User: The target is a bacterial DUF2442 domain-containing protein: MNIIKRVKPLPNFQIELTYSDGEAILVDFKPVIAQGGVFSRLSDPDLFNQVKAGGDGRYIEWPNGVDFCADALRRQAEQKV
The starting antibody Fv is: VH: EVQLQQSGAELVRPGALVKLSCKASGFTSPNGPMHWVKQRPEQGLELIGWILPRYRKTIYDPKFQDKASITADTSSNTAYLQLSSLTSEDTAVYYCARRKPDFNYYWGQGTTLTVSS VL: DIKMTQSPSSMSASLGESVTITCKASRDIDDYVSWYQQKPWKSPKTLIYYADDLADGVPSRFSGSGSGQDYSLTISSLESDDTATYYCLQDHSALSTFGSGTKLELK
Where do they meet?

Expert: Mostly along the target's strands, which offer hydrophobic Leu10, Pro11, Ile25 and Leu26, basic Arg6 and Lys8, and acidic Glu16 and Glu23. Target residues have no prefix; H: and L: mark the antibody's heavy and light chains, each numbered sequentially. All structures and binding effects here are computed, not measured, and may be mistaken.

User: The first step puts tyrosine in place of H:Arg99 and phenylalanine in place of H:Pro101. What happens?

Expert: H:Arg99 forms a salt bridge with Glu16, hydrogen-bonds to Thr18 and lies against like-charged Arg6; H:Pro101 touches Gly22. Predicted affinity is about level, so the start remains the working design. Tyrosine hydrogen-bonds to Arg6 and Thr18, and phenylalanine meets Ser20, perhaps offsetting the lost bridge.

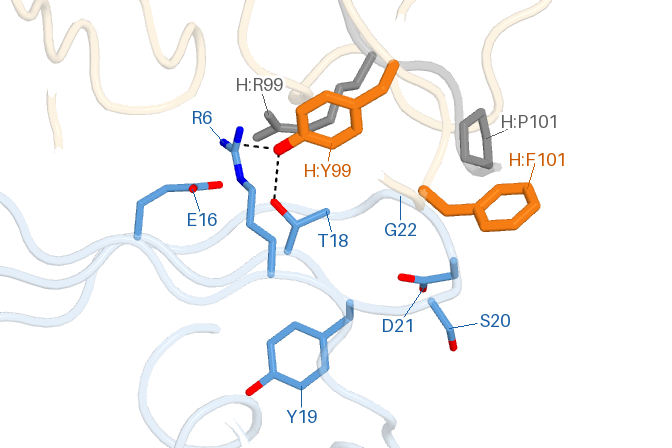
Tyrosine in place of H:Arg99 and phenylalanine in place of H:Pro101 near Arg6, Thr18 and Ser20, with old side chains gray, new ones orange and target residues blue. Dashes in these pictures mark polar contacts in a single prediction; the discussion ignores those that don't recur across predictions.

User: What about tyrosine in place of both H:Lys57 and H:Pro101?

Expert: H:Lys57, in CDR-H2, hydrogen-bonds to Gln14 and touches Leu26; H:Pro101, in CDR-H3, meets Gly22. The pair outperforms in silico and becomes the working design. H:Tyr57 spans Leu10 and Leu26, and H:Tyr101 touches Asp21. A ring plausibly suits those leucines, though either mutation could be responsible.

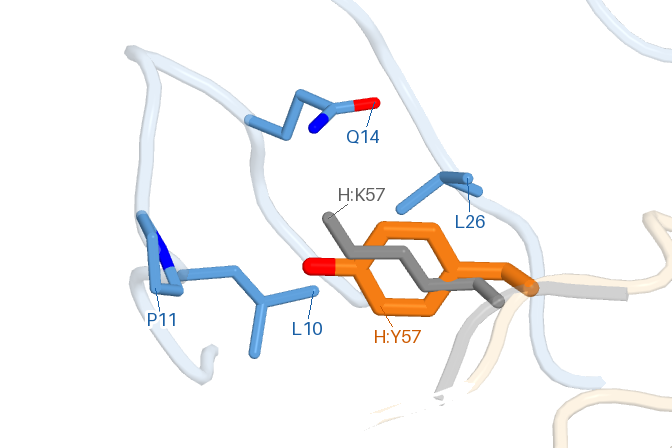
Tyrosine in place of H:Lys57, with Leu10, Gln14 and Leu26.

User: And alanine in place of both H:Ser29 and H:Pro33, in CDR-H1?

Expert: The serine hydrogen-bonds to Glu23, while the proline grazes Glu16 and Ala24. Predicted affinity falls. H:Ala29 rests against Gly22 and Glu23, and H:Ala33 only brushes Glu16. Losing the hydrogen bond or proline's rigidity may be the cost.

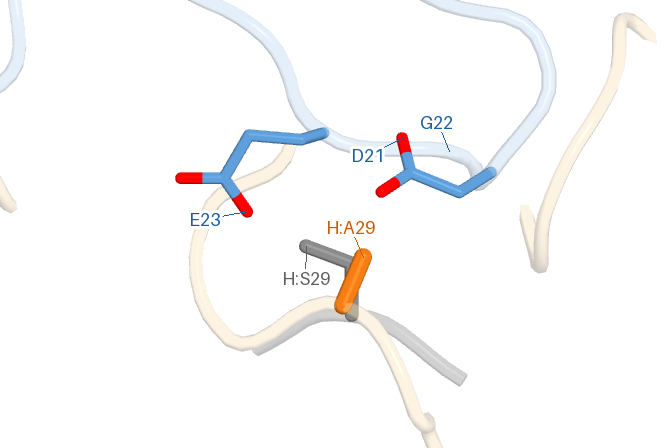
Alanine in place of H:Ser29, beside Gly22 and Glu23.

User: Suppose lysine goes in place of H:Tyr57 and glycine in place of L:Ser93?

Expert: The tyrosine covers Leu10 and Leu26, and the serine's backbone hydrogen-bonds to Lys8. This scores below the working design. Glycine keeps that bond, while lysine regains Gln14 but leaves Leu10. Reduced hydrophobic cover or a looser CDR-L3 could explain it.

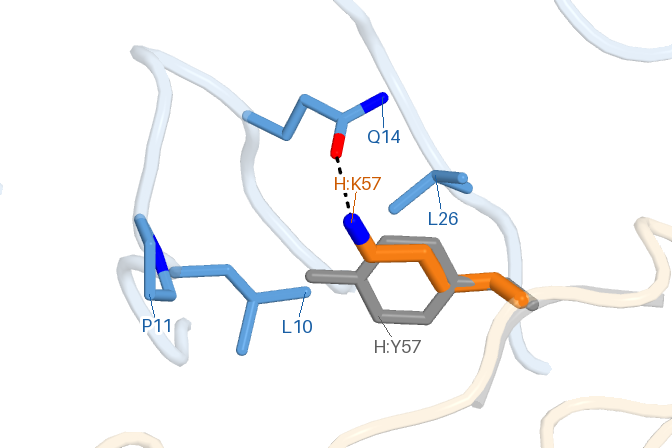
Lysine in place of H:Tyr57, with Leu10, Gln14 and Leu26.

User: What does proline in place of L:Ala94 do?

Expert: This CDR-L3 alanine only skims the stretch from Lys8 to Pro11. The mutation is predicted to strengthen binding and is kept. Proline settles against Leu10 and Pro11, probably filling out the hydrophobic contact and perhaps steadying the loop.

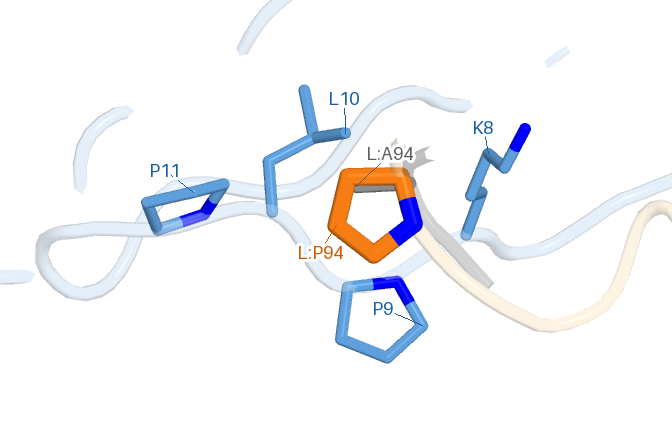
Proline in place of L:Ala94, near Leu10 and Pro11.

User: Next, serine in place of H:Asn31 and phenylalanine in place of H:Leu52?

Expert: The asparagine hydrogen-bonds to Glu23 and the Ala24 backbone; the leucine touches Glu16 and Leu26. Predicted affinity rises, and both join the working design. Serine makes no lasting contact, but phenylalanine lies across Ala24, Ile25 and Leu26, while H:Tyr57 adds a contact with Gln14 and a hydrogen bond to the Pro11 backbone. Broader nonpolar packing may outweigh the lost bonds, although the two mutations are not separated.

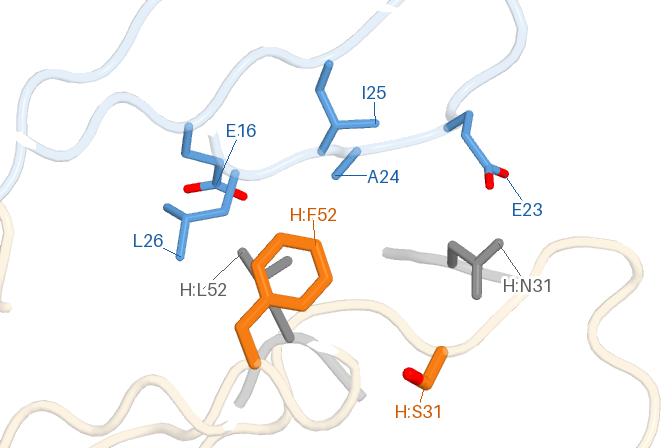
Phenylalanine in place of H:Leu52 and serine in place of H:Asn31, along Glu23 to Leu26.

User: How about phenylalanine in place of H:Tyr57 and glutamine in place of H:Arg99?

Expert: The tyrosine touches Leu10, Gln14 and Leu26 and bonds to Pro11; the arginine holds Glu16 and Thr18. The variant scores far below the working design. Phenylalanine retains only the leucines, and glutamine bonds to Arg6 instead. Polar contacts vanish at both sites, and either loss could matter.

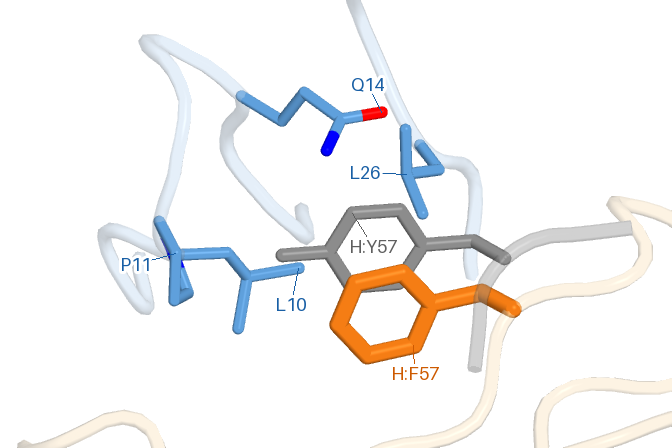
Phenylalanine in place of H:Tyr57, with Leu10, Pro11 and Leu26.

User: And tryptophan in place of H:Tyr55, with glutamine in place of L:Tyr32?

Expert: H:Tyr55 lies on Ile25 and Leu26, and L:Tyr32, in CDR-L1, leans on Arg6. Predicted affinity falls sharply. Both replacements keep those partners, and glutamine even adds a hydrogen bond to Arg6. H:Phe103 slips off Thr18, but the contacts don't explain so large a drop.

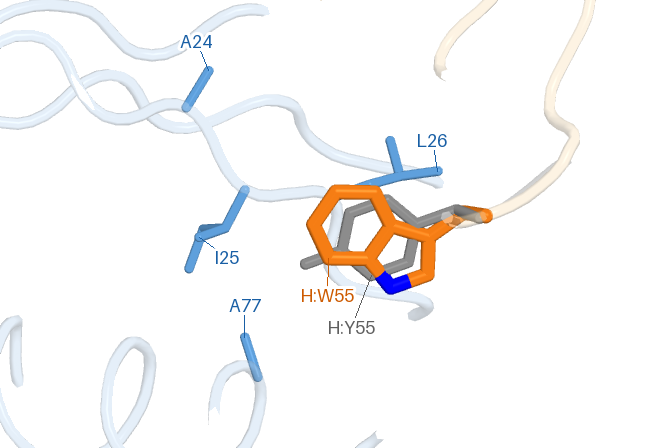
Tryptophan in place of H:Tyr55, beside Ile25 and Leu26.

User: What follows from serine in place of L:Asp91?

Expert: This CDR-L3 aspartate forms salt bridges with Arg6 and Lys8. The mutation is predicted to weaken binding greatly. Serine hydrogen-bonds to Arg6 but makes neither bridge, which suggests that the basic pair needs a negative partner.

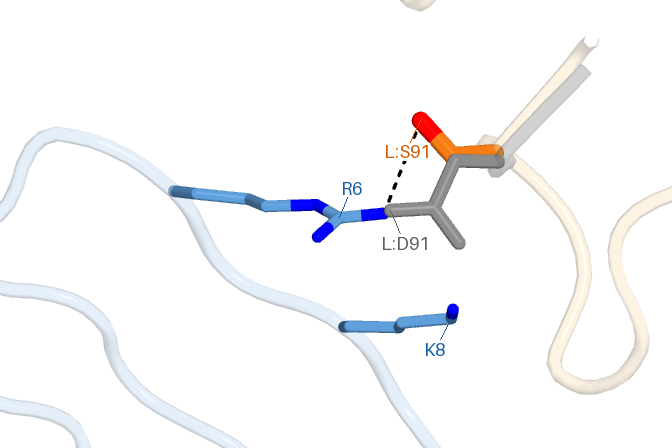
Serine in place of L:Asp91, with Arg6 and Lys8.

User: And tryptophan in place of H:Pro33?

Expert: The proline just brushes Glu16. This step underperforms badly in silico. No reliable pose emerges, so the new contacts are unknown; the large ring may simply lack room.

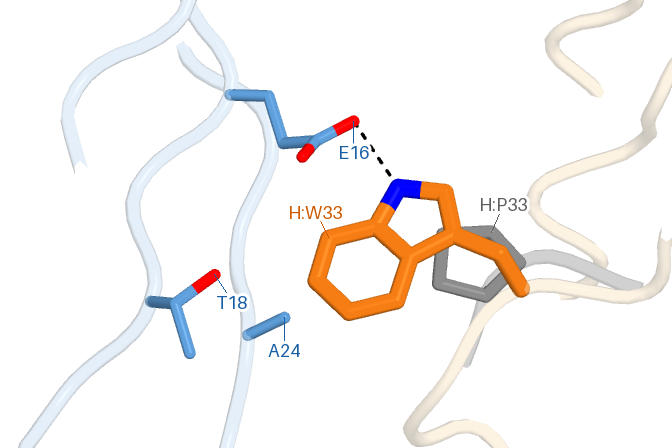
Tryptophan in place of H:Pro33, near Glu16, Thr18 and Ala24.

User: What about histidine in place of H:Pro33 and tyrosine in place of L:Asp91?

Expert: The proline sits at the edge of Glu16, and the aspartate pairs with Arg6 and Lys8. Predicted affinity falls. Histidine hydrogen-bonds to Glu16, tyrosine makes backbone hydrogen bonds with Arg6 and Lys8, and H:Asp102 picks up a salt bridge to Arg6. These gains may only partly replace the original bridges.

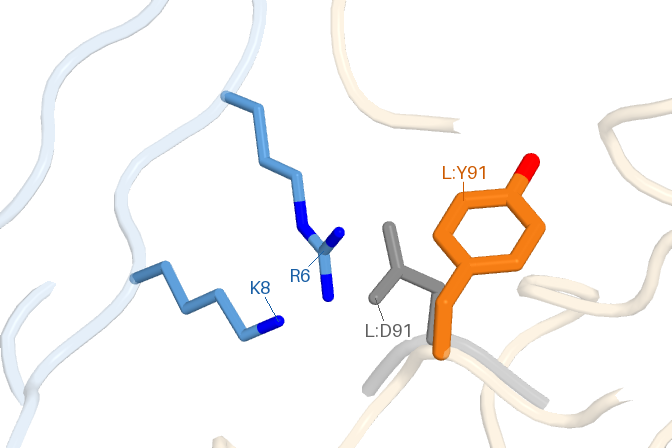
Tyrosine in place of L:Asp91, with Arg6 and Lys8.

User: Suppose arginine goes in place of H:Tyr55 and proline in place of H:Arg99?

Expert: H:Tyr55 covers Ile25 and Leu26; H:Arg99 engages Glu16 and Thr18. The result scores far below the working design. H:Arg55 bonds to Gln14 and the Leu26 backbone but leaves Ile25, while proline finds no stable partner. Both losses may contribute, and proline might also distort CDR-H3.

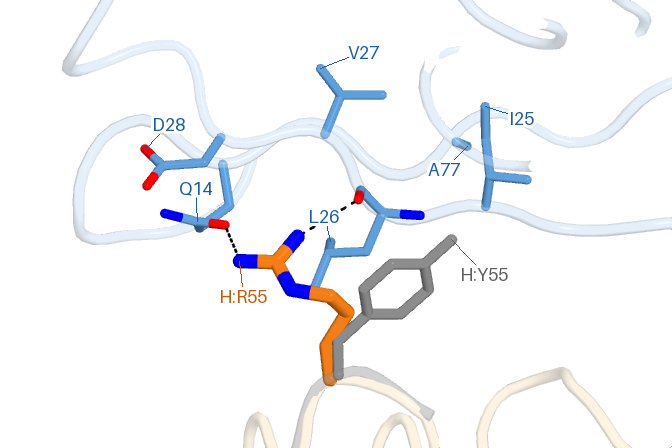
Arginine in place of H:Tyr55, near Gln14, Ile25 and Leu26.

User: What does glycine in place of H:Arg99 do by itself?

Expert: The same links to Glu16 and Thr18 are involved, along with the proximity to Arg6. It is predicted to weaken binding. Glycine makes no persistent contact, so arginine's bonds apparently outweigh any repulsion from Arg6. The earlier tyrosine also reaches Thr18, hinting that reach matters here, and not only charge.

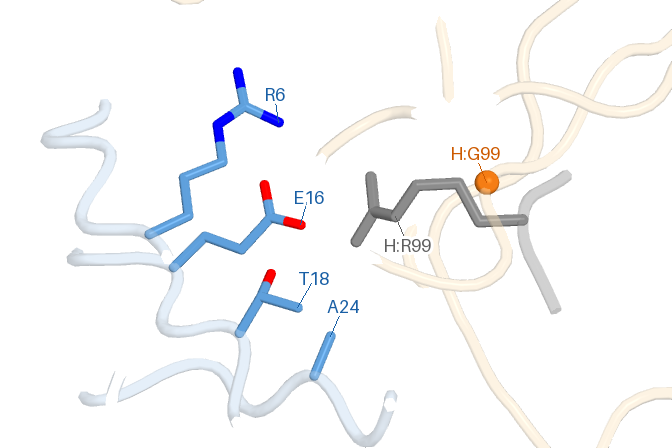
Glycine in place of H:Arg99, with Arg6, Glu16 and Thr18.

User: And arginine in place of H:Pro33, plus threonine in place of L:Asp91?

Expert: The proline hardly reaches Glu16, whereas the aspartate bridges Arg6 and Lys8. Predicted affinity falls steeply, with no trustworthy pose to inspect. Added bulk and a more positive charge near those basic residues are possible causes.

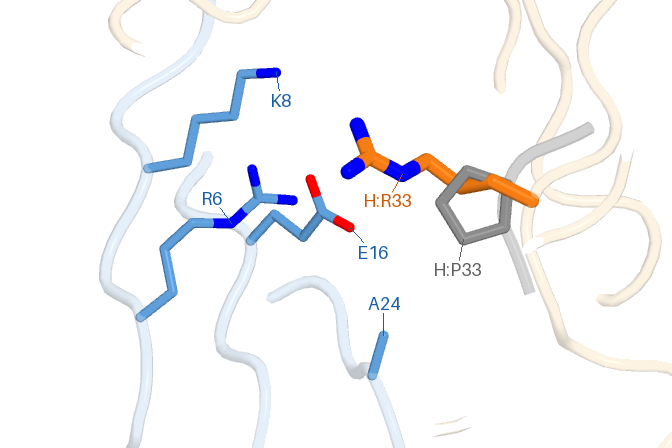
Arginine in place of H:Pro33, overlaid on the working design's pose near Arg6, Lys8 and Glu16.

User: How does lysine in place of H:Tyr57 fare alone?

Expert: The tyrosine contacts Leu10, Gln14, Leu26 and the Pro11 backbone. This step underperforms by a wide margin in silico. Lysine bonds to Gln14 and touches Leu26, but misses Leu10 and Pro11, and neighboring H:Phe52 loses Leu26. This isolates the tyrosine's value, which probably comes from spanning the patch.

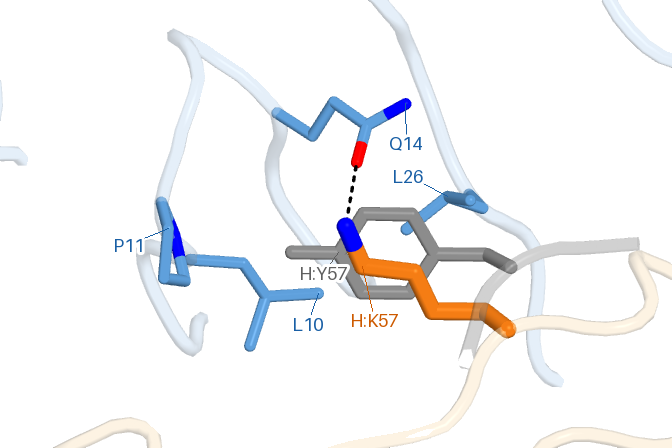
Lysine in place of H:Tyr57, with Leu10, Pro11, Gln14 and Leu26.

User: What about phenylalanine in place of H:Ser29 and glycine in place of H:Phe103?

Expert: H:Ser29 now only grazes Glu23; H:Phe103, in CDR-H3, rests on Arg6 and Thr18. Predicted affinity holds roughly steady, and the working design stays. Neither new residue keeps a contact, but H:Thr28 hydrogen-bonds to Glu23 and H:Ser31 pairs backbones with Ala24, possibly compensating.

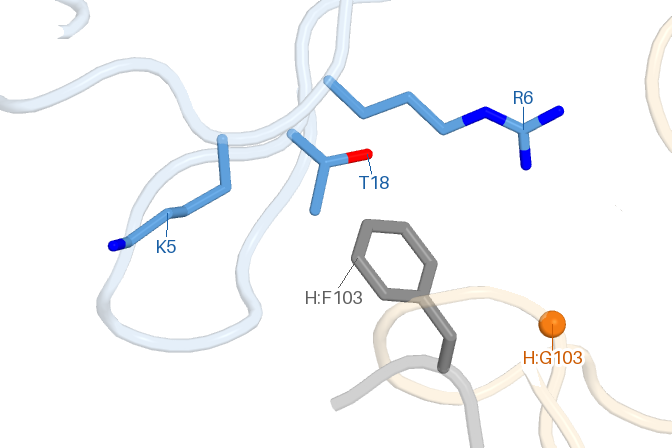
Glycine in place of H:Phe103, near Lys5, Arg6 and Thr18.

User: And methionine in place of H:Phe103, with arginine in place of L:Asp91?

Expert: Both original residues meet Arg6, with the phenylalanine also on Thr18 and the aspartate on Lys8. The variant scores far below the working design. Its pose is uncertain, but repulsion between the new arginine and the basic pair is a reasonable guess.

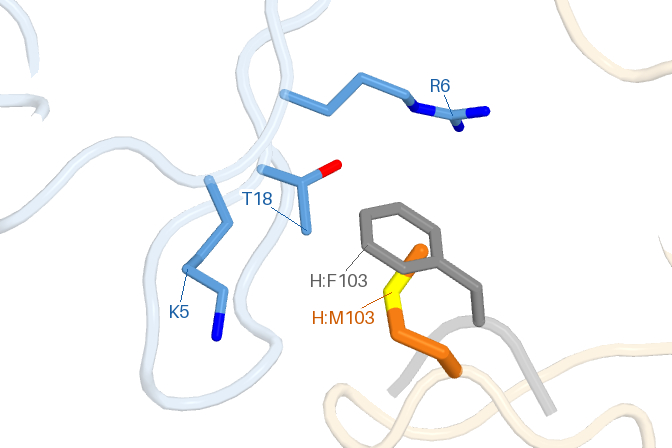
Methionine in place of H:Phe103, overlaid on the working design's pose near Lys5, Arg6 and Thr18.

User: Which design is best overall?

Expert: The one carrying H:Ser31, H:Phe52, H:Tyr57, H:Tyr101 and L:Pro94: VH: EVQLQQSGAELVRPGALVKLSCKASGFTSPSGPMHWVKQRPEQGLELIGWIFPRYRYTIYDPKFQDKASITADTSSNTAYLQLSSLTSEDTAVYYCARRKYDFNYYWGQGTTLTVSS VL: DIKMTQSPSSMSASLGESVTITCKASRDIDDYVSWYQQKPWKSPKTLIYYADDLADGVPSRFSGSGSGQDYSLTISSLESDDTATYYCLQDHSPLSTFGSGTKLELK
Its predicted affinity is far above the start's, with moderate confidence in the modelled interface.

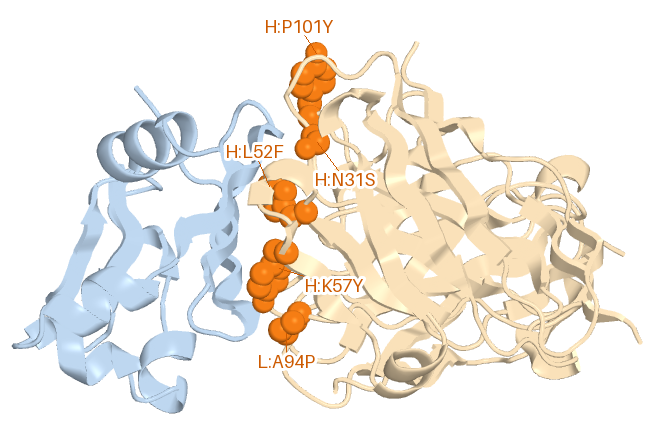
The whole final complex, with the target pale blue, the binder pale orange and side chains that differ from the start as orange spheres.

User: So what does this target want from a binder?

Expert: The predictions favor rings over its hydrophobic patch: H:Tyr57 across Leu10 and Leu26 with a hydrogen bond to Pro11, and L:Pro94 against Leu10 and Pro11. H:Phe52 and H:Tyr55 extend that cover over Ile25, though their evidence comes from paired mutations. The predictions also favor an acid, L:Asp91, facing Arg6 and Lys8, and a long hydrogen-bonding side chain such as H:Arg99 reaching Thr18 and Glu16.

H:Ser29 and H:Phe103 appear more negotiable, at least when changed together. The predictions argue against lysine in place of H:Tyr57, a neutral or positive residue in place of L:Asp91, removing the side chain of H:Arg99, and replacing H:Pro33, especially with something bulky.